User: The target is a GIY-YIG nuclease family protein from an unclassified Curtobacterium.

Target sequence: MPLSSDERKTYRVYALVDPTNGVPYYVGQTANTLANRRQDHVRKSGNTRKGTWVRGLLSNHLEPQIVLLEELTGHRRDAYEREAYWIRKLRDEGQPLLN

Starting nanobody, numbered sequentially along the chain: QVQLVESGGGLVQAGGSLRLSCTASGRTSSINLMAWFRQAPGKEREFLATVNLQVGTTYYMDSVKGRFTISRDKGKNTVYLQMDSLKPEDTAVYYCTAISFGGGFKKYWGQGTQVTVSS

Modelled complex:
Amino acid sequence: MPLSSDERKTYRVYALVDPTNGVPYYVGQTANTLANRRQDHVRKSGNTRKGTWVRGLLSNHLEPQIVLLEELTGHRRDAYEREAYWIRKLRDEGQPLLN
Amino acid sequence: QVQLVESGGGLVQAGGSLRLSCTASGRTSSINLMAWFRQAPGKEREFLATVNLQVGTTYYMDSVKGRFTISRDKGKNTVYLQMDSLKPEDTAVYYCTAISFGGGFKKYWGQGTQVTVSS
């Protein structure tokens, strides 16, 4: 069997933002398209703080927007490192991240 | 830094149409979202519509759906608000905004353009 750990992929580090003011509430990473990832968050919000926030938007006839923070080609660990960087950076700026 | 300049405001009769433009300059490649707001006399500033410059999706408040259309040019430096079927209640100062994450979260506002709808 080929070792999939050697395969490089394009990863997108993104923020979910309030559609009305652009304020970021969540940072994630994905190898999928941003459109598909946003749809996943809307459909499967879960019982997390982020999920509660998404359902709050939906109850007001709003949906989160997704914005690209950074695109990179590398391994999944590289994407996690950049995700962590953006989480810290935005928190240090006082943004209301729910991560 | 990003600077935003609105244009296209003016006086228009009820039932008429007007097209607002917002031209961005400076570090425009880092803009993720652009939006239109308005503020009528004695009222709070109201969000109207947004366009995601990366994904292309648009989003409208119910109060303007079907009458207003947000769009962008191919260069992504100019965003438009097409306003149709205008009513006196649409009289307001209209503001363009931009959201950027290039150097962290930044929100930019234009100076506004006056729209006056008369009967």

Model: Every structure and binding effect described here is a computer prediction rather than a measurement.

User: For the first step, is the nanobody's Leu33Gly variant going to bind the target worse?

Model: Yes, it is predicted to bind far worse. In the starting design, Leu33 of CDR1 rests against Val67 on a target strand. With glycine there, no reliable binding arrangement emerges, so there are no new contacts to compare. Losing the side chain probably removes an important hydrophobic support. The starting design remains the parent, the best design so far.

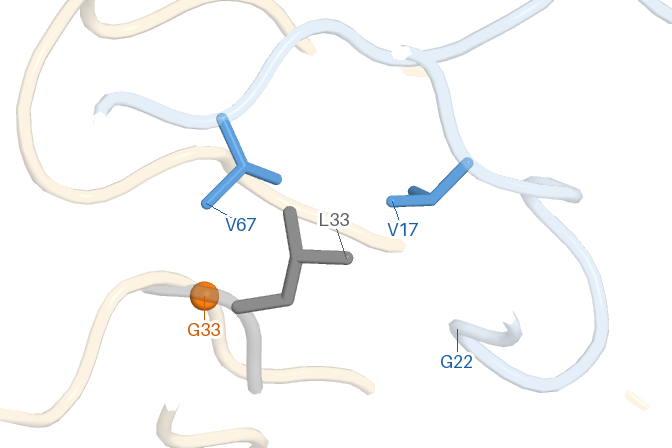
Leu33Gly, with the old residue in gray, the new one in orange and target Val17, Gly22 and Val67 in blue. Throughout, dashed lines are the polar contacts of just the one model drawn; only those that persist from model to model count as bonds in the text.

User: Does the Ile99Val swap tend to improve or spoil binding?

Model: It tends to improve predicted binding. This CDR3 residue lies against Gly22 in a target loop both before and after the swap. Valine keeps the branched, nonpolar character and is one carbon smaller, so it may fit more easily, though the unchanged contact does not explain the gain. Val99 is carried forward in the new parent.

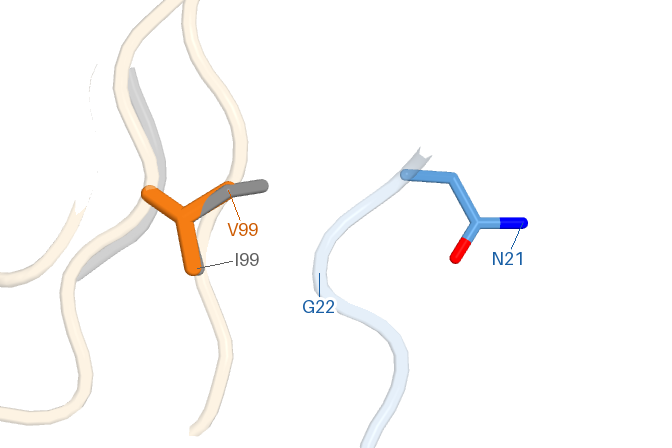
Ile99Val beside target Asn21 and Gly22.

User: For Asn52Asp, what is the direction of any change in binding?

Model: There is no clear change in the prediction. In CDR2, Asn52 hydrogen bonds to the backbone of target Ile66, whereas Asp52 bonds to that of Leu68. Binder Thr57 gains a backbone hydrogen bond to target Gln65, but binder Asn32 and Gln54 lose their bonds to the Leu68 backbone. Gains and losses along this strand may roughly cancel. The parent keeps Asn52.

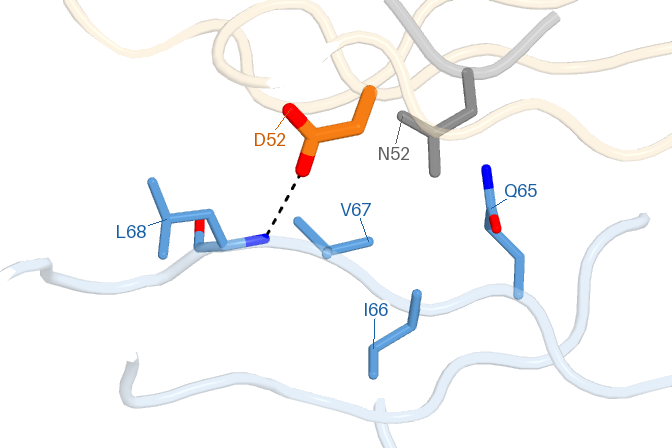
Asn52Asp with target Gln65, Ile66, Val67 and Leu68.

User: Does Leu33Glu give the target a stronger partner than the parent?

Model: No, a far weaker one is predicted. The leucine that touches target Val67 becomes a charged residue, and the nanobody can no longer be placed on the target with confidence. A likely reason is that a carboxylate is costly to bury against a nonpolar valine. Leu33 stays.

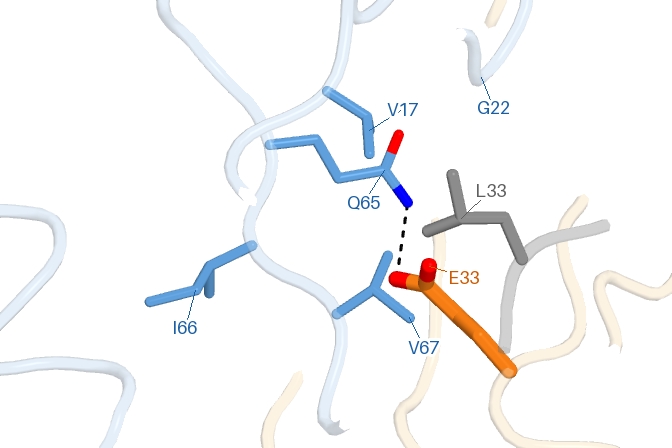
Leu33Glu with target Val17, Gly22, Gln65, Ile66 and Val67.

User: Is the Leu33Met/Asn52Pro variant going to bind worse?

Model: Yes, its computed binding is far worse. Met33 meets target Pro19 and Gly22 in place of Val67. Pro52 makes no lasting target contact, giving up the asparagine's hydrogen bond to the Ile66 backbone, and binder Gln54 leaves target Leu68. Proline cannot donate a hydrogen bond and may distort CDR2, but this step alone cannot divide the blame between the swaps. Neither is kept.

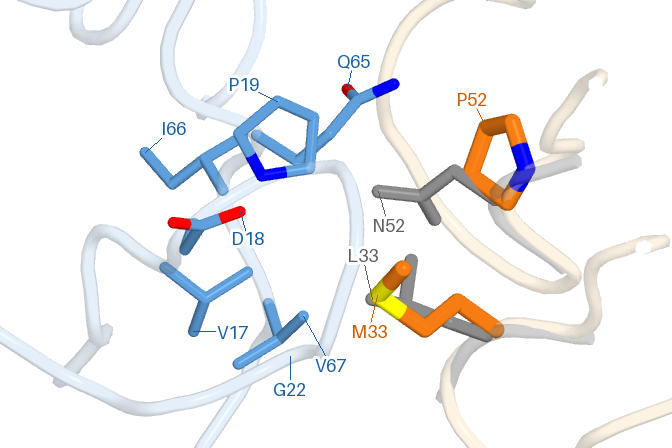
Leu33Met/Asn52Pro with target residues including Pro19, Gly22, Ile66 and Val67.

User: Does Asn32Tyr/Tyr59Lys tend to improve or spoil binding?

Model: It is predicted to spoil it. In CDR1, Tyr32 still touches target Val67 but lacks the asparagine's hydrogen bond to the Leu68 backbone. In CDR2, Lys59 forms a salt bridge with target Glu63, while losing the tyrosine's contacts with Pro19 and Leu62 and its hydrogen bonds to the backbone of His61 and Leu62.

Binder Leu33 also leaves target Val67, and binder Phe101 leaves target Val17 and Pro24. The salt bridge apparently does not repay these losses, though neither swap is tested alone. The parent is unchanged.

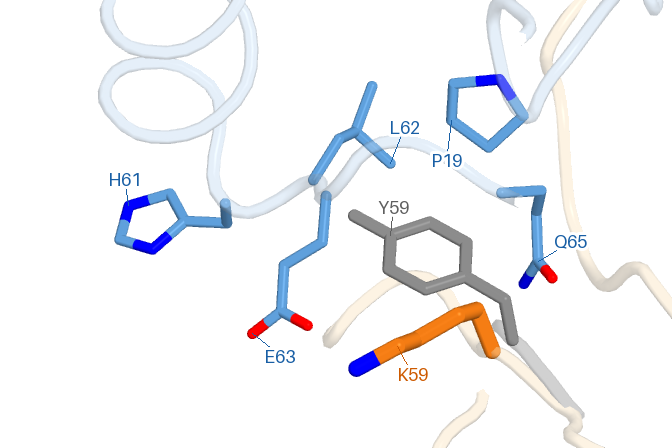
Tyr59Lys with target Pro19, His61, Leu62, Glu63 and Gln65.

User: For Val55Leu/Phe101Tyr, which way does binding move, if at all?

Model: Upward: predicted binding improves. In CDR2, Leu55 touches Leu34 on a target helix, as the valine does. In CDR3, Tyr101 retains the ring's contacts with target Val17, Pro24, Val67 and Leu69, drops Leu90, and adds contact with Gly22, including a hydrogen bond to its backbone.

Tyrosine plausibly suits a hydrophobic patch with a backbone partner at its edge, but the gain belongs to the pair of swaps. Both join Val99 in the new parent.

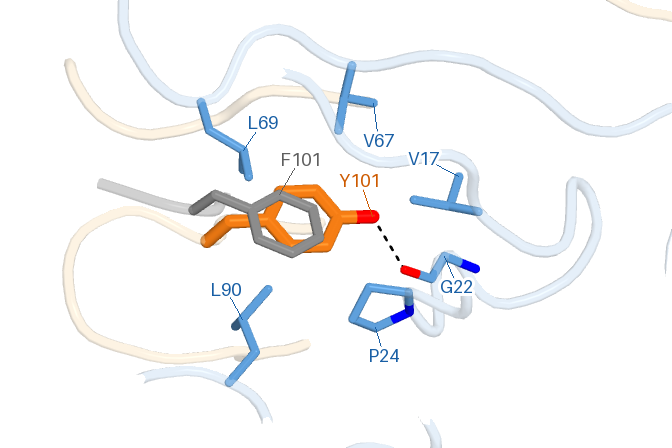
Phe101Tyr among target Val17, Gly22, Pro24, Val67, Leu69 and Leu90.

User: Does Asn32Ile/Lys107Pro make a stronger partner than this parent?

Model: No, a weaker one in the prediction. Ile32 leans on target Val67, but its side chain cannot replace the asparagine's hydrogen bond to the Leu68 backbone. In CDR3, Lys107 only grazes target Thr20 and Asn21, and Pro107 only Asn21. Elsewhere, binder Tyr59 loses target Pro19 and its bond to the Glu63 backbone, although some framework contacts appear. The missing hydrogen bonds or a stiffened CDR3 could be responsible. Both swaps are dropped.

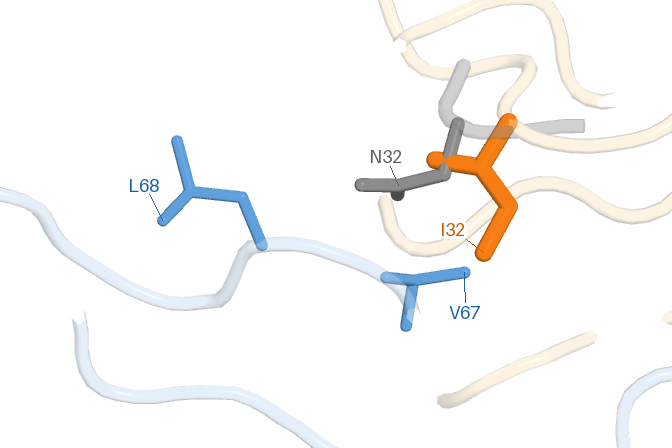
Asn32Ile beside target Val67 and Leu68.

User: Is the Lys107Tyr variant going to bind worse?

Model: Yes, it is expected to bind far worse. Lysine and tyrosine alike only brush target Thr20 and Asn21, and the only loss elsewhere is between binder Tyr59 and target Leu62. The contacts do not explain so large a drop. The parent keeps Lys107.

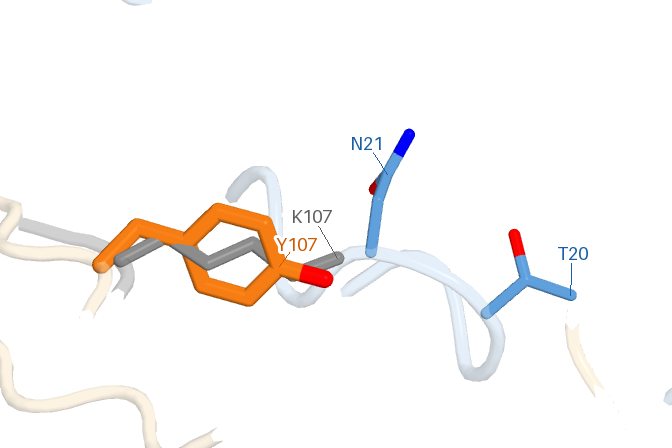
Lys107Tyr beside target Thr20 and Asn21.

User: Does Leu33Ala tend to improve or spoil binding?

Model: It spoils predicted binding severely. Leucine reaches target Val67, whereas alanine has no persistent contact with the target. Framework Phe47 of the binder picks up target Pro19, apparently to little benefit. Together with the glycine and glutamate results, this suggests that position 33 needs reach as well as nonpolar character. Leu33 stays.

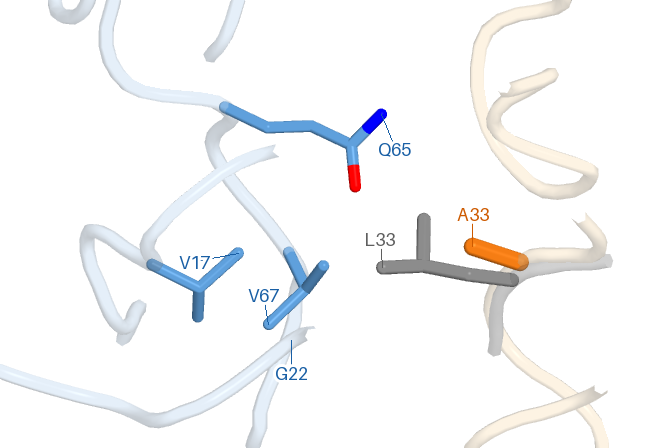
Leu33Ala with target Val17, Gly22, Gln65 and Val67.

User: For Tyr101His, what is the direction of any change?

Model: Sharply downward: modelled binding deteriorates. Tyr101 covers target Val17, Gly22, Pro24, Val67 and Leu69 and hydrogen bonds to the Gly22 backbone, while His101 merely skims Leu69 and Trp86. Binder Asn32 and Tyr59 also lose their hydrogen bonds to the target backbone. The smaller, more polar ring probably cannot fill this hydrophobic site. The swap is not kept.

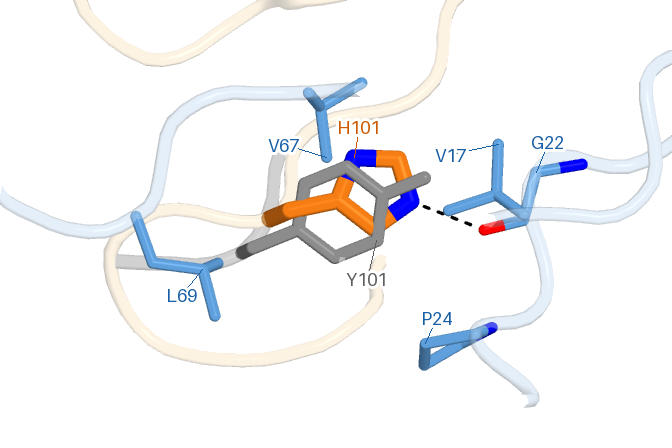
Tyr101His with target Val17, Gly22, Pro24, Val67 and Leu69.

User: Does Tyr101Glu give the target a stronger partner than the parent?

Model: No, the computed partner is far weaker. Glu101 lies against target Leu69 and Trp86, abandoning Val17, Pro24, Val67 and the hydrogen bond to Gly22. Binder Phe105 gains target Leu90 but loses Val23. As with histidine, a polar replacement seems a poor match for a patch that accommodates phenylalanine or tyrosine. Tyr101 stays.

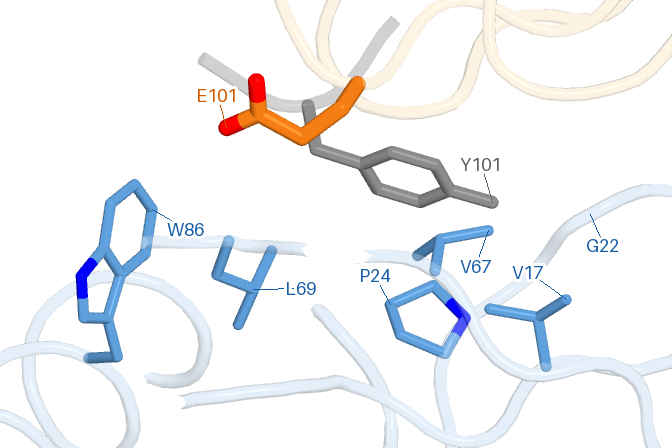
Tyr101Glu with target Val17, Gly22, Pro24, Val67, Leu69 and Trp86.

User: Is the Tyr59Asp variant going to bind worse?

Model: No, it is predicted to bind better. Asp59 preserves the tyrosine's contacts with target Pro19 and Leu62 and its hydrogen bond to the Glu63 backbone. It adds a salt bridge to Arg38 on a target helix and a hydrogen bond to Gln65. Binder Phe47 and Thr50 now meet target Pro19, and binder Leu33 reaches target Gln65, although binder Asn32 loses its bond to target Leu68.

A short acidic side chain seems well matched to the nearby arginine and glutamine. That also fits the poorer result with lysine here, though that step includes another swap. Asp59 enters the new parent.

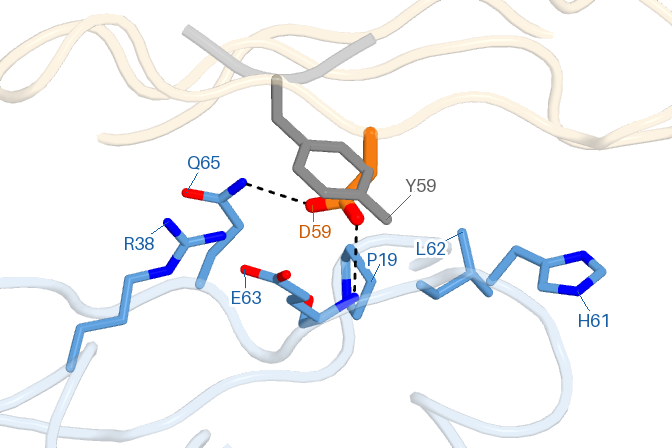
Tyr59Asp with target Pro19, Arg38, His61, Leu62, Glu63 and Gln65.

User: Does Phe105Arg tend to improve or spoil binding?

Model: It is predicted to spoil it badly. Phe105 in CDR3 lies across target Gly22, Val23, Pro24 and Gln95, and its backbone hydrogen bonds to Glu93. The arginine variant yields no trustworthy bound structure. A flexible, charged side chain probably cannot replace the flat, nonpolar ring against these loops. The parent keeps Phe105.

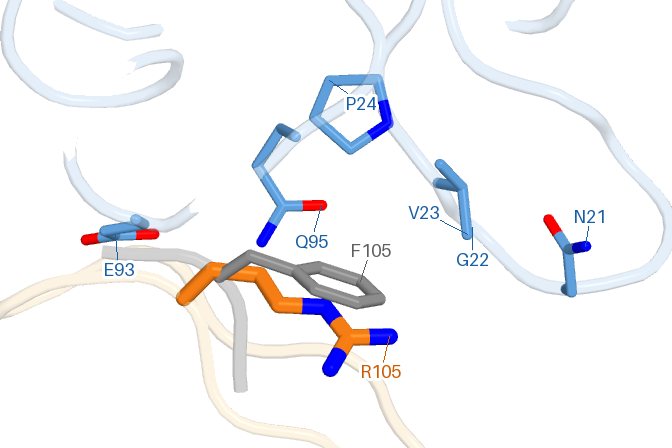
Phe105Arg laid onto the parent's pose, with target Asn21, Gly22, Val23, Pro24, Glu93 and Gln95.

User: For Leu33Met alone, which way does binding move, if at all?

Model: Neither way: predicted binding is about the same. Met33 keeps the leucine's contacts with target Gln65 and Val67 and adds Val17, while binder Val99 loses target Gly22. Another long hydrophobic side chain thus seems acceptable here. This points to proline as the likelier problem in Leu33Met/Asn52Pro, although the parent differs between those steps. Leu33 is retained.

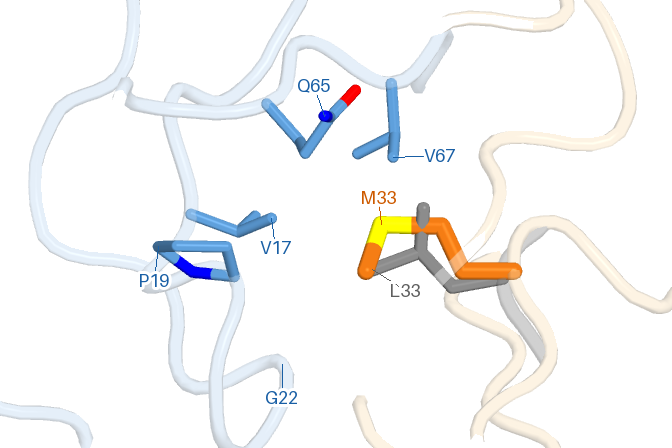
Leu33Met with target Val17, Pro19, Gly22, Gln65 and Val67.

User: Does Leu55Tyr/Gly103Asp make a stronger partner than the parent?

Model: No, a far weaker one is expected. Leu55 only lightly touches target Leu34, Ala35 and Ile66, whereas Tyr55 settles against Leu68, Glu70 and Glu71. In CDR3, Gly103 grazes target Lys89 and Glu93, and Asp103 holds no stable contact.

The nanobody shifts on the target: binder Phe47 and Asp59 lose target Pro19, and binder Thr57 loses target Arg38. The bulkier ring may favor this shift, or aspartate may cost the loop flexibility and repel target Glu93. The step cannot separate these possibilities, and neither swap is kept.

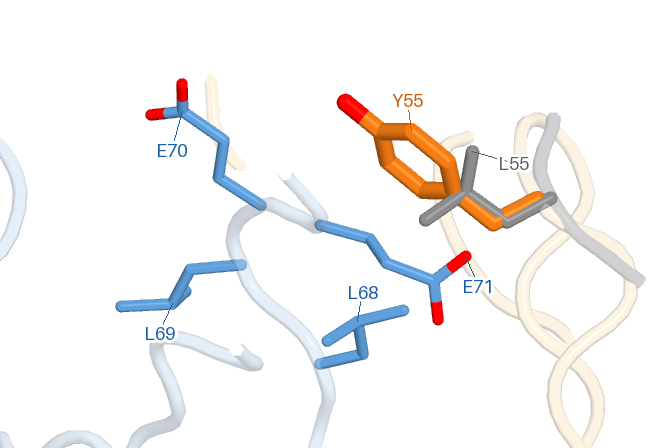
Leu55Tyr, with the old binder laid onto the new pose, beside target Leu68, Leu69, Glu70 and Glu71.

User: Which design is best overall, and what does this target want from a binder?

Model: The best carries Val55Leu/Tyr59Asp/Ile99Val/Phe101Tyr. It is predicted to bind far better than the start, and its interface is modelled with confidence.

Final sequence: QVQLVESGGGLVQAGGSLRLSCTASGRTSSINLMAWFRQAPGKEREFLATVNLQLGTTDYMDSVKGRFTISRDKGKNTVYLQMDSLKPEDTAVYYCTAVSYGGGFKKYWGQGTQVTVSS

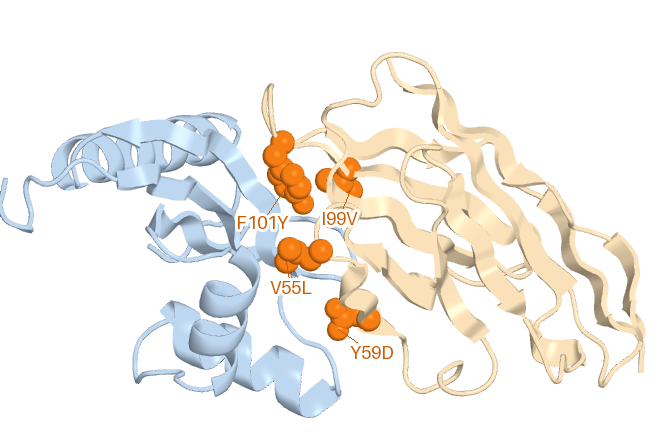
The whole final complex, with the target in pale blue, the binder in pale orange and the side chains that differ from the start as orange spheres.

The predictions favor a hydrophobic center. Binder position 101 suits a large aromatic ring over target Val17, Pro24, Val67 and Leu69, with tyrosine also bonding to the Gly22 backbone. Position 105 suits phenylalanine against the target loop from Gly22 to Pro24. Position 33 needs a nonpolar side chain long enough to reach target Val67, such as leucine or methionine, while at 99 valine is preferred to isoleucine.

Around that center, they favor well-placed polar groups: aspartate at binder position 59 pairs with target Arg38 and Gln65, and binder Asn52 and Thr57 hydrogen bond to the target strand bearing Gln65. Aspartate is tolerated at 52.

They disfavor glycine, alanine or glutamate at 33, histidine or glutamate at 101, arginine at 105 and, for unclear reasons, tyrosine at 107. Proline at 52 or 107, tyrosine or isoleucine at 32, lysine at 59, tyrosine at 55 and aspartate at 103 also warrant caution, though each appears only alongside another swap.